The target was a RING-type domain-containing protein from the tick Amblyomma, and the sequence used may represent only one domain. The site consisted mainly of loops, flanked by a helix and strands.

Target sequence: MPPRSTRYTLVGFSAELDWRPLVFKEPLQTFRVCSACGLVRKRTAMLPCMHTFCEACYEQSAQEGARTCPRDGRRCEEQDVDWKDFQLEELLETEVGNARSNAGGS

Starting binder, a 117-residue nanobody (VHH): QVQLQESGGGLVQPGGSLRLSCAASGSVFNIFLMGWYRQAPGKQREPVAISFSKSLIDYAEPVKGRFTISRDNAQNKVYLQMNSLKPEDTAVYYCWLVGFPGLEESWGQGTQVTVSS

Residues were numbered sequentially along each chain, not by an antibody scheme. All structures and binding changes were computed, and none was checked by measurement. Each mutant was built on and compared with the best design so far, called the template.

The predicted binding call for F52N/F100I/G102D against the target was a loss. In CDR2, F52 had packed against target C37, A56 and C57, whereas the smaller, polar asparagine reached only target Q60. In CDR3, I100 still touched target P70, and D102 kept the backbone hydrogen bond to target R71 but not to P70. New bonds from binder F32 and S53 to target Q60 apparently did not make up for the lost packing.

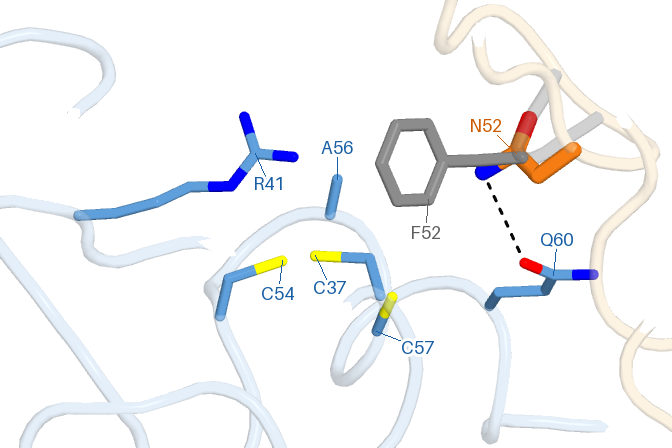
F52N beside target C37, A56, C57 and Q60, with the old side chain gray, the new one orange and target residues blue. Only one of the repeated predictions is pictured each time, with dashes for its possible hydrogen bonds; only those that persist from model to model count as bonds in the text.

Once F32E/L56Y/Y59D was in the sequence, predicted affinity was much lower, and no reliable pose emerged. F32 of CDR1 had lain across target A36, C57, Q60, S61 and P70, while binder L56 touched target A56 and binder Y59 grazed target W19. Placing a charge where the ring had been was a likely cost.

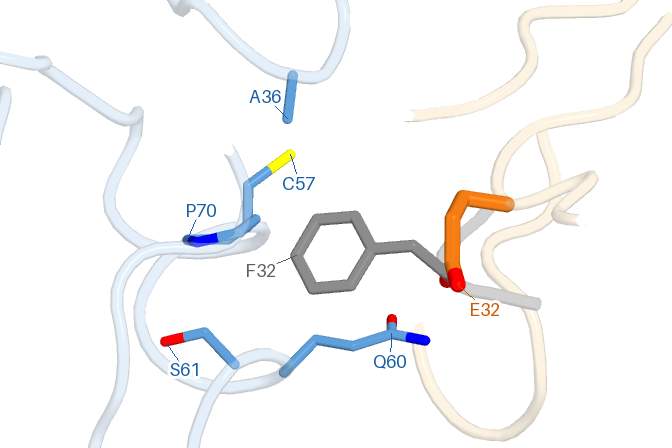
F32E beside target A36, C57, Q60 and P70.

With F32N/F100I, the binder was predicted to hold the target far less firmly and could not be placed with confidence. Both phenylalanines had packed on target P70. Aromatic faces stack well on proline, which neither replacement could reproduce.

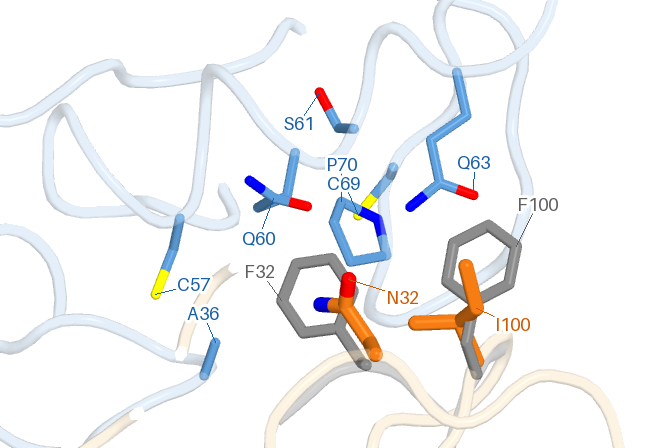
F32N/F100I near target A36, C57 and P70.

Under S53T/F100L/L103H, modelled binding was much worse and the pose uncertain. Binder S53 had only brushed target Q60, but L103 of CDR3 had nestled among target S35, A36, F53, P70 and R71. A flat, polar histidine may have fitted there poorly, and the F100 ring on target P70 was also gone.

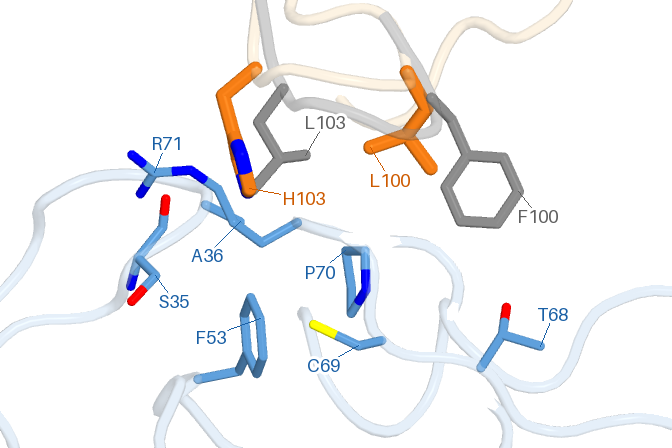
L103H and F100L near target A36, F53, P70 and R71.

The predicted binding call for F52Y/P101Y/G102D was a gain, and this mutant became the template. Y52 kept the ring against target C37, A56 and C57, and traded a backbone bond to target Q60 for a hydrogen bond to target R41. In CDR3, Y101 packed on target G73 and made a backbone bond to target P70, which the proline had scarcely touched. D102 bonded only to target R71, and binder W96 gained contact with target C37. Because G102D also occurred in the weaker first mutant, the tyrosines were the likelier contributors.

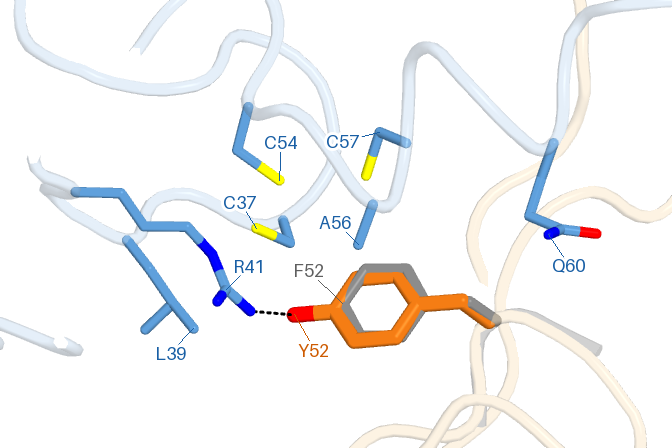
F52Y beside target C37, R41, A56 and C57.

Once L33F/Y52T/L56N was introduced, computed affinity fell sharply, leaving no dependable pose. L33 of CDR1 had sat against target A36, C37 and C57, where a rigid ring may have been too bulky. Threonine was probably too short to cover the Y52 patch, and asparagine replaced a nonpolar contact with target A56 and Q60.

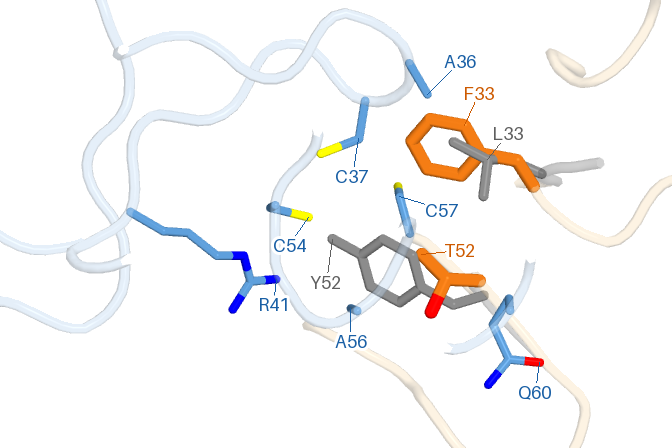
Y52T and L33F, laid onto the template pose, near target A36, C37, R41 and C57.

With L56I/F100L/L103R, the binder was expected to grip the target far less firmly. L100 still packed on target P70, but I56 barely reached target A56, and R103 made no lasting contact. A positive charge seemed ill suited to the former leucine site, which was partly nonpolar and bordered by target R71. Binder Q44 did gain contact with target P21.

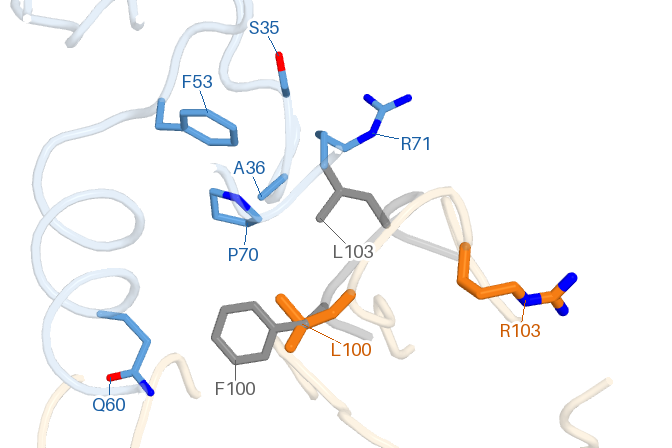
L103R and F100L near target F53, P70 and R71.

Under D58Y/W96F/Y101F, predicted binding was much worse, with no trustworthy pose. D58 of CDR2 had packed on target W19 and formed a salt bridge with target R41, which a neutral tyrosine could not do. The other replacements shrank the ring on target C37 and removed the hydroxyl of binder Y101.

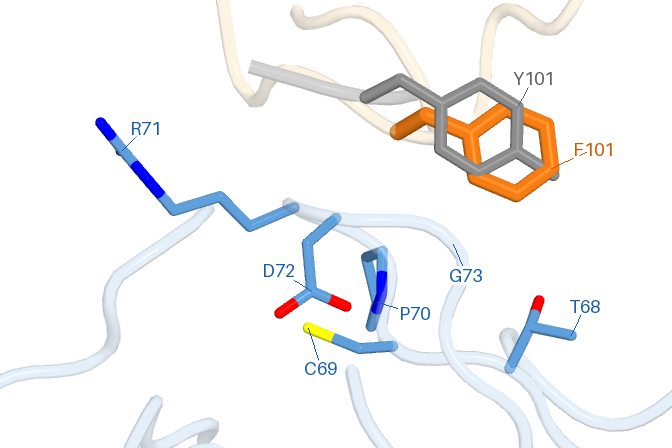
Y101F, laid onto the template pose, near target T68, P70 and G73.

The computed binding call for L33M/D58S was a large loss, and the pose was unresolved. Serine also lacked the charge to pair with target R41, while flexible methionine may have fitted target A36, C37 and C57 less snugly than leucine.

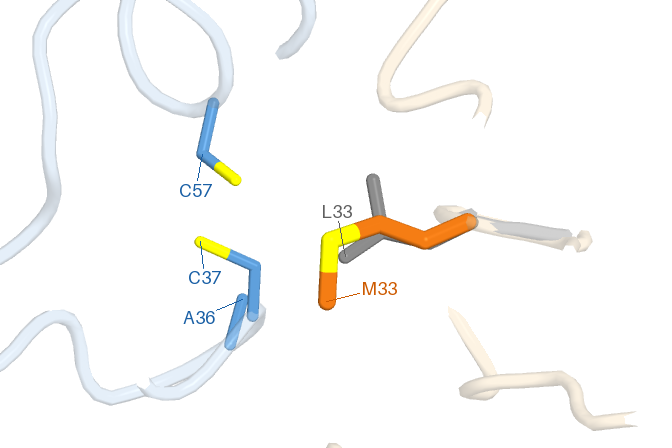
L33M, laid onto the template pose, beside target A36, C37 and C57.

Once F32L/S53T/Y101R was in place, predicted affinity was much lower and the binder had no convincing placement. Leucine kept position 32 nonpolar, so the breadth of the ring over target A36, C57, Q60 and P70 may have mattered too. However, the Y101 ring on target G73 was removed at the same time.

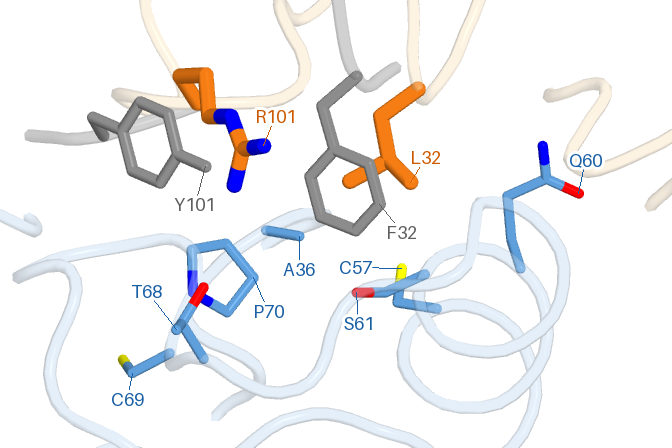
F32L and Y101R near target A36, C57, T68 and P70.

With D58W/F100N/L103Y, the modelled hold on the target was far weaker, and no settled pose was found. The mutant gave up the acid facing target R41, put a polar amide at the target P70 contact, and enlarged the side chain beside target F53. Any of these could have been responsible.

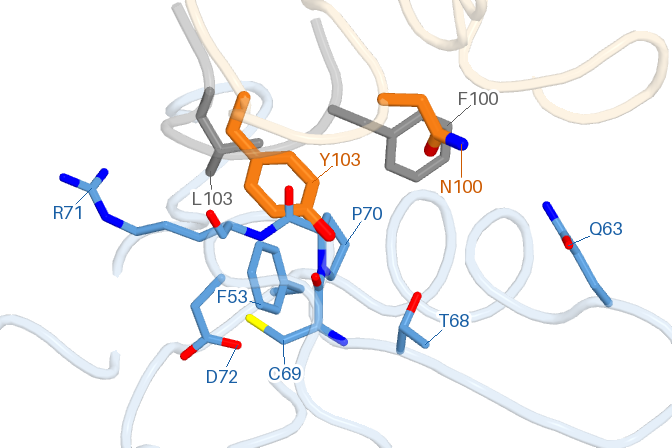
L103Y and F100N, laid onto the template pose, near target F53, P70 and R71.

Under Y52S/L103M, computed binding was much worse and the pose indeterminate. Serine probably left target C37, A56 and C57 uncovered and could not reach target R41. Methionine preserved the nonpolar character of position 103 but lacked the branched shape that had fitted between target A36, F53 and P70.

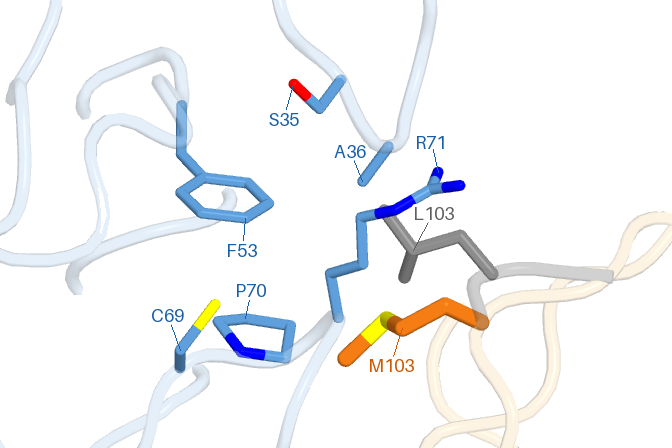
L103M, laid onto the template pose, among target A36, F53, P70 and R71.

The predicted binding call for S53P/E105R was a gain, and both replacements entered the template. In CDR3, E105 had made no stable contact, whereas arginine hydrogen-bonded to the backbone of target C37, as suits a long donor side chain. P53, like serine, only grazed target Q60, but it may have stiffened CDR2, since binder Y52 and K54 both gained contacts with that glutamine. Binder F32 regained target S61, although Y52 and W96 left target C37 and D102 lost its backbone-to-backbone bond with target R71.

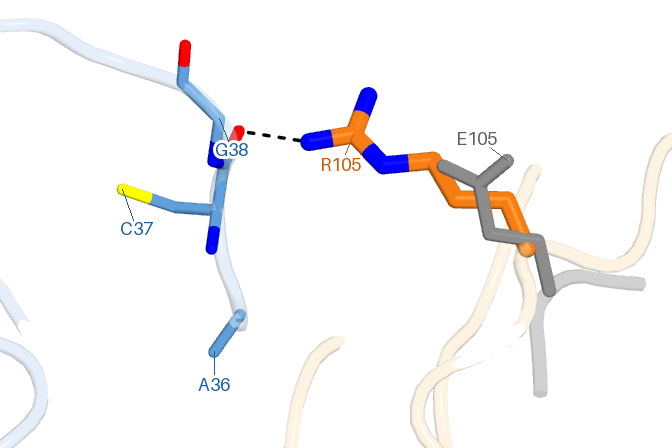
E105R beside target A36, C37 and G38.

Once I50L/Y52S/L103Y was in the sequence, expected affinity was much lower, without a credible pose. Binder I50 had packed on target L39, and its replacement was conservative. Losing the ring on target A56, C57 and Q60, or crowding the L103 site, seemed the more probable cause.

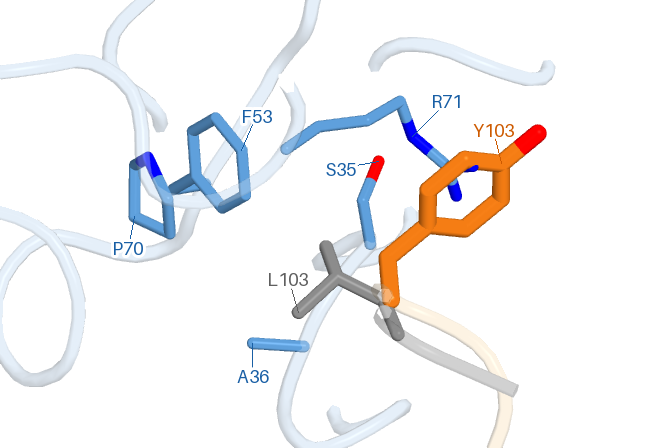
L103Y, laid onto the template pose, among target A36, F53, P70 and R71.

With Y52E/Y101W/R105H, the binder was predicted to hold the target far less firmly, in a different pose. E52 formed a salt bridge with target R41 and touched target W19 but abandoned the helix at target A56, C57 and Q60. W101 moved off target D72 and G73 toward A36 and R71, while H105 kept the bond to target C37 and packed on G38 and L39. These new contacts apparently did not compensate for the original arrangement.

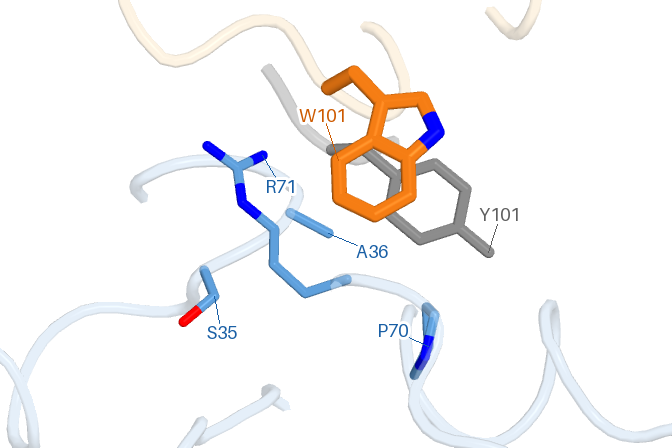
Y101W, with the old binder laid onto the new pose, near target A36, P70 and R71.

Under L33Y/Y101K, modelled binding was much worse and the placement unreliable. Tyrosine, like phenylalanine earlier, may have overfilled the space at target A36, C37 and C57. Lysine offered no flat surface to replace the Y101 ring on target P70, D72 and G73.

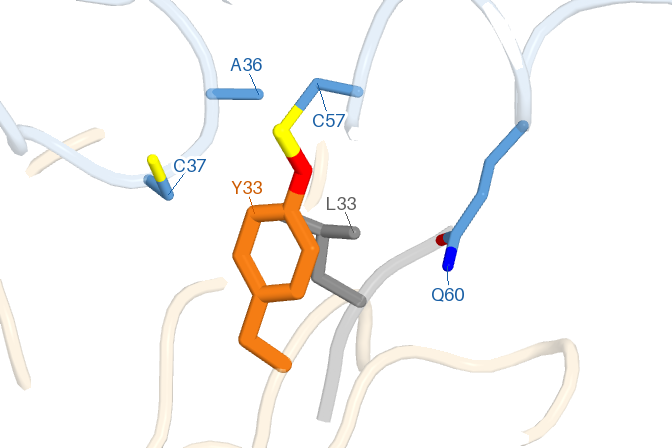
L33Y beside target A36, C37 and C57.

The computed binding call for I57T/D58E/G99L was a gain, and this mutant became the template. The longer E58 retained the salt bridge with target R41 but no longer packed on target W19. Binder positions 57 and 99 made no persistent contact before or after. Binder Q44 gained target P21, while I50 lost target L39 and L56 lost target A56. These contacts did not explain the improvement.

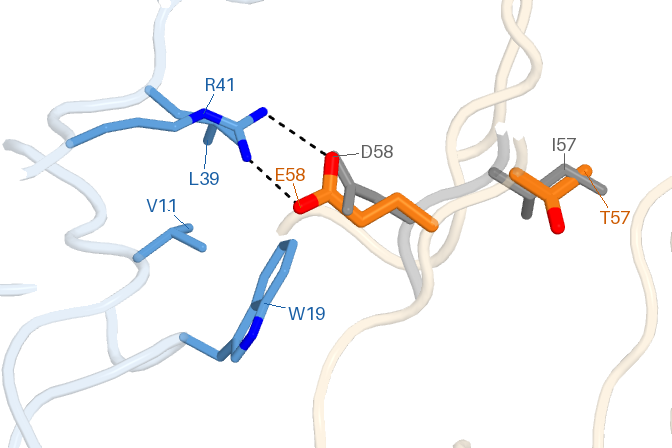
D58E and I57T near target W19, L39 and R41.

Once F32S/Y59I/Y101E was introduced, predicted affinity was much lower. S32 kept none of the ring's contacts with target A36, C57, Q60, S61 and P70. E101 retained the backbone bond to target P70 and contact with G73, but lost the packing on P70 and the hydrogen bond Y101 made to target T68 in this template. I59, like tyrosine, hardly touched target W19, so the losses at 32 and 101 were the likelier causes.

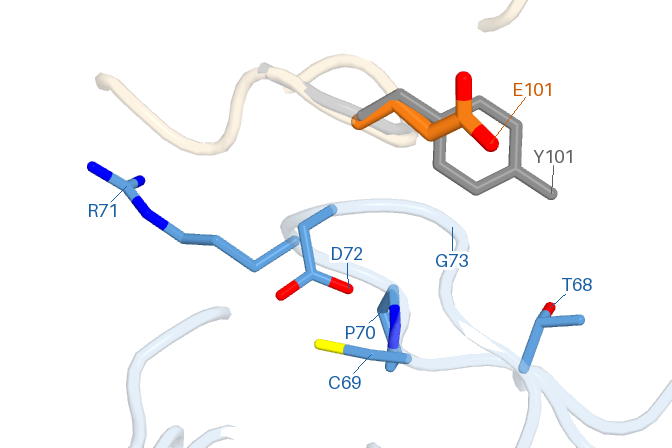
Y101E near target T68, P70 and G73.

The best design overall carried F52Y/S53P/I57T/D58E/G99L/P101Y/G102D/E105R. It was predicted to bind far better than the starting nanobody, with a confidently modelled interface.

Final sequence: QVQLQESGGGLVQPGGSLRLSCAASGSVFNIFLMGWYRQAPGKQREPVAISYPKSLTEYAEPVKGRFTISRDNAQNKVYLQMNSLKPEDTAVYYCWLVLFYDLERSWGQGTQVTVSS

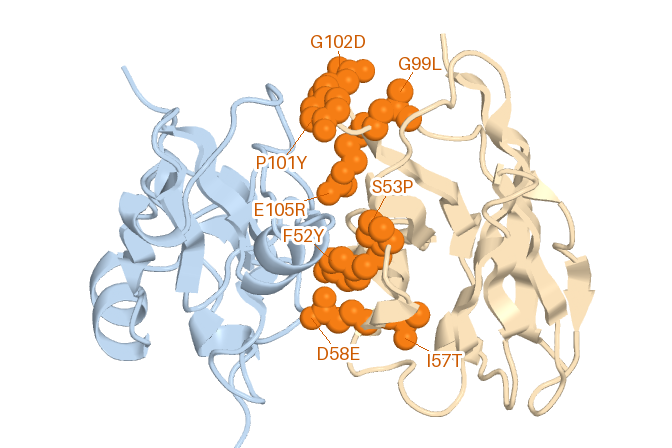
The final complex, with the target pale blue, the binder pale orange and side chains that differ from the start as orange spheres.

Every mutant combined several replacements, so preferences at single positions remained inferences. The predictions favored a nonpolar core over target A36, C57 and P70, formed by binder phenylalanines at 32 and 100 and leucines at 33 and 103, the last also reaching target F53. They favored tyrosine at binder 52, covering the helix and bonding to target R41, and at 101, packing on target P70 and bonding to T68. An acid at binder 58 paired with target R41, arginine at 105 reached the target C37 backbone, and proline at 53 sat beside target Q60. Binder framework residues Q44, P47, A60 and E61 covered the edge around target R7, W19 and P21.

The predictions argued against small or charged residues in place of the aromatic rings, bulky rings or polar groups in place of the two leucines, and a neutral residue at binder 58. Even conservative replacements in the core occurred only in mutants predicted to bind more weakly. All the computed gains came from mutants that left that core intact and changed the positions around it.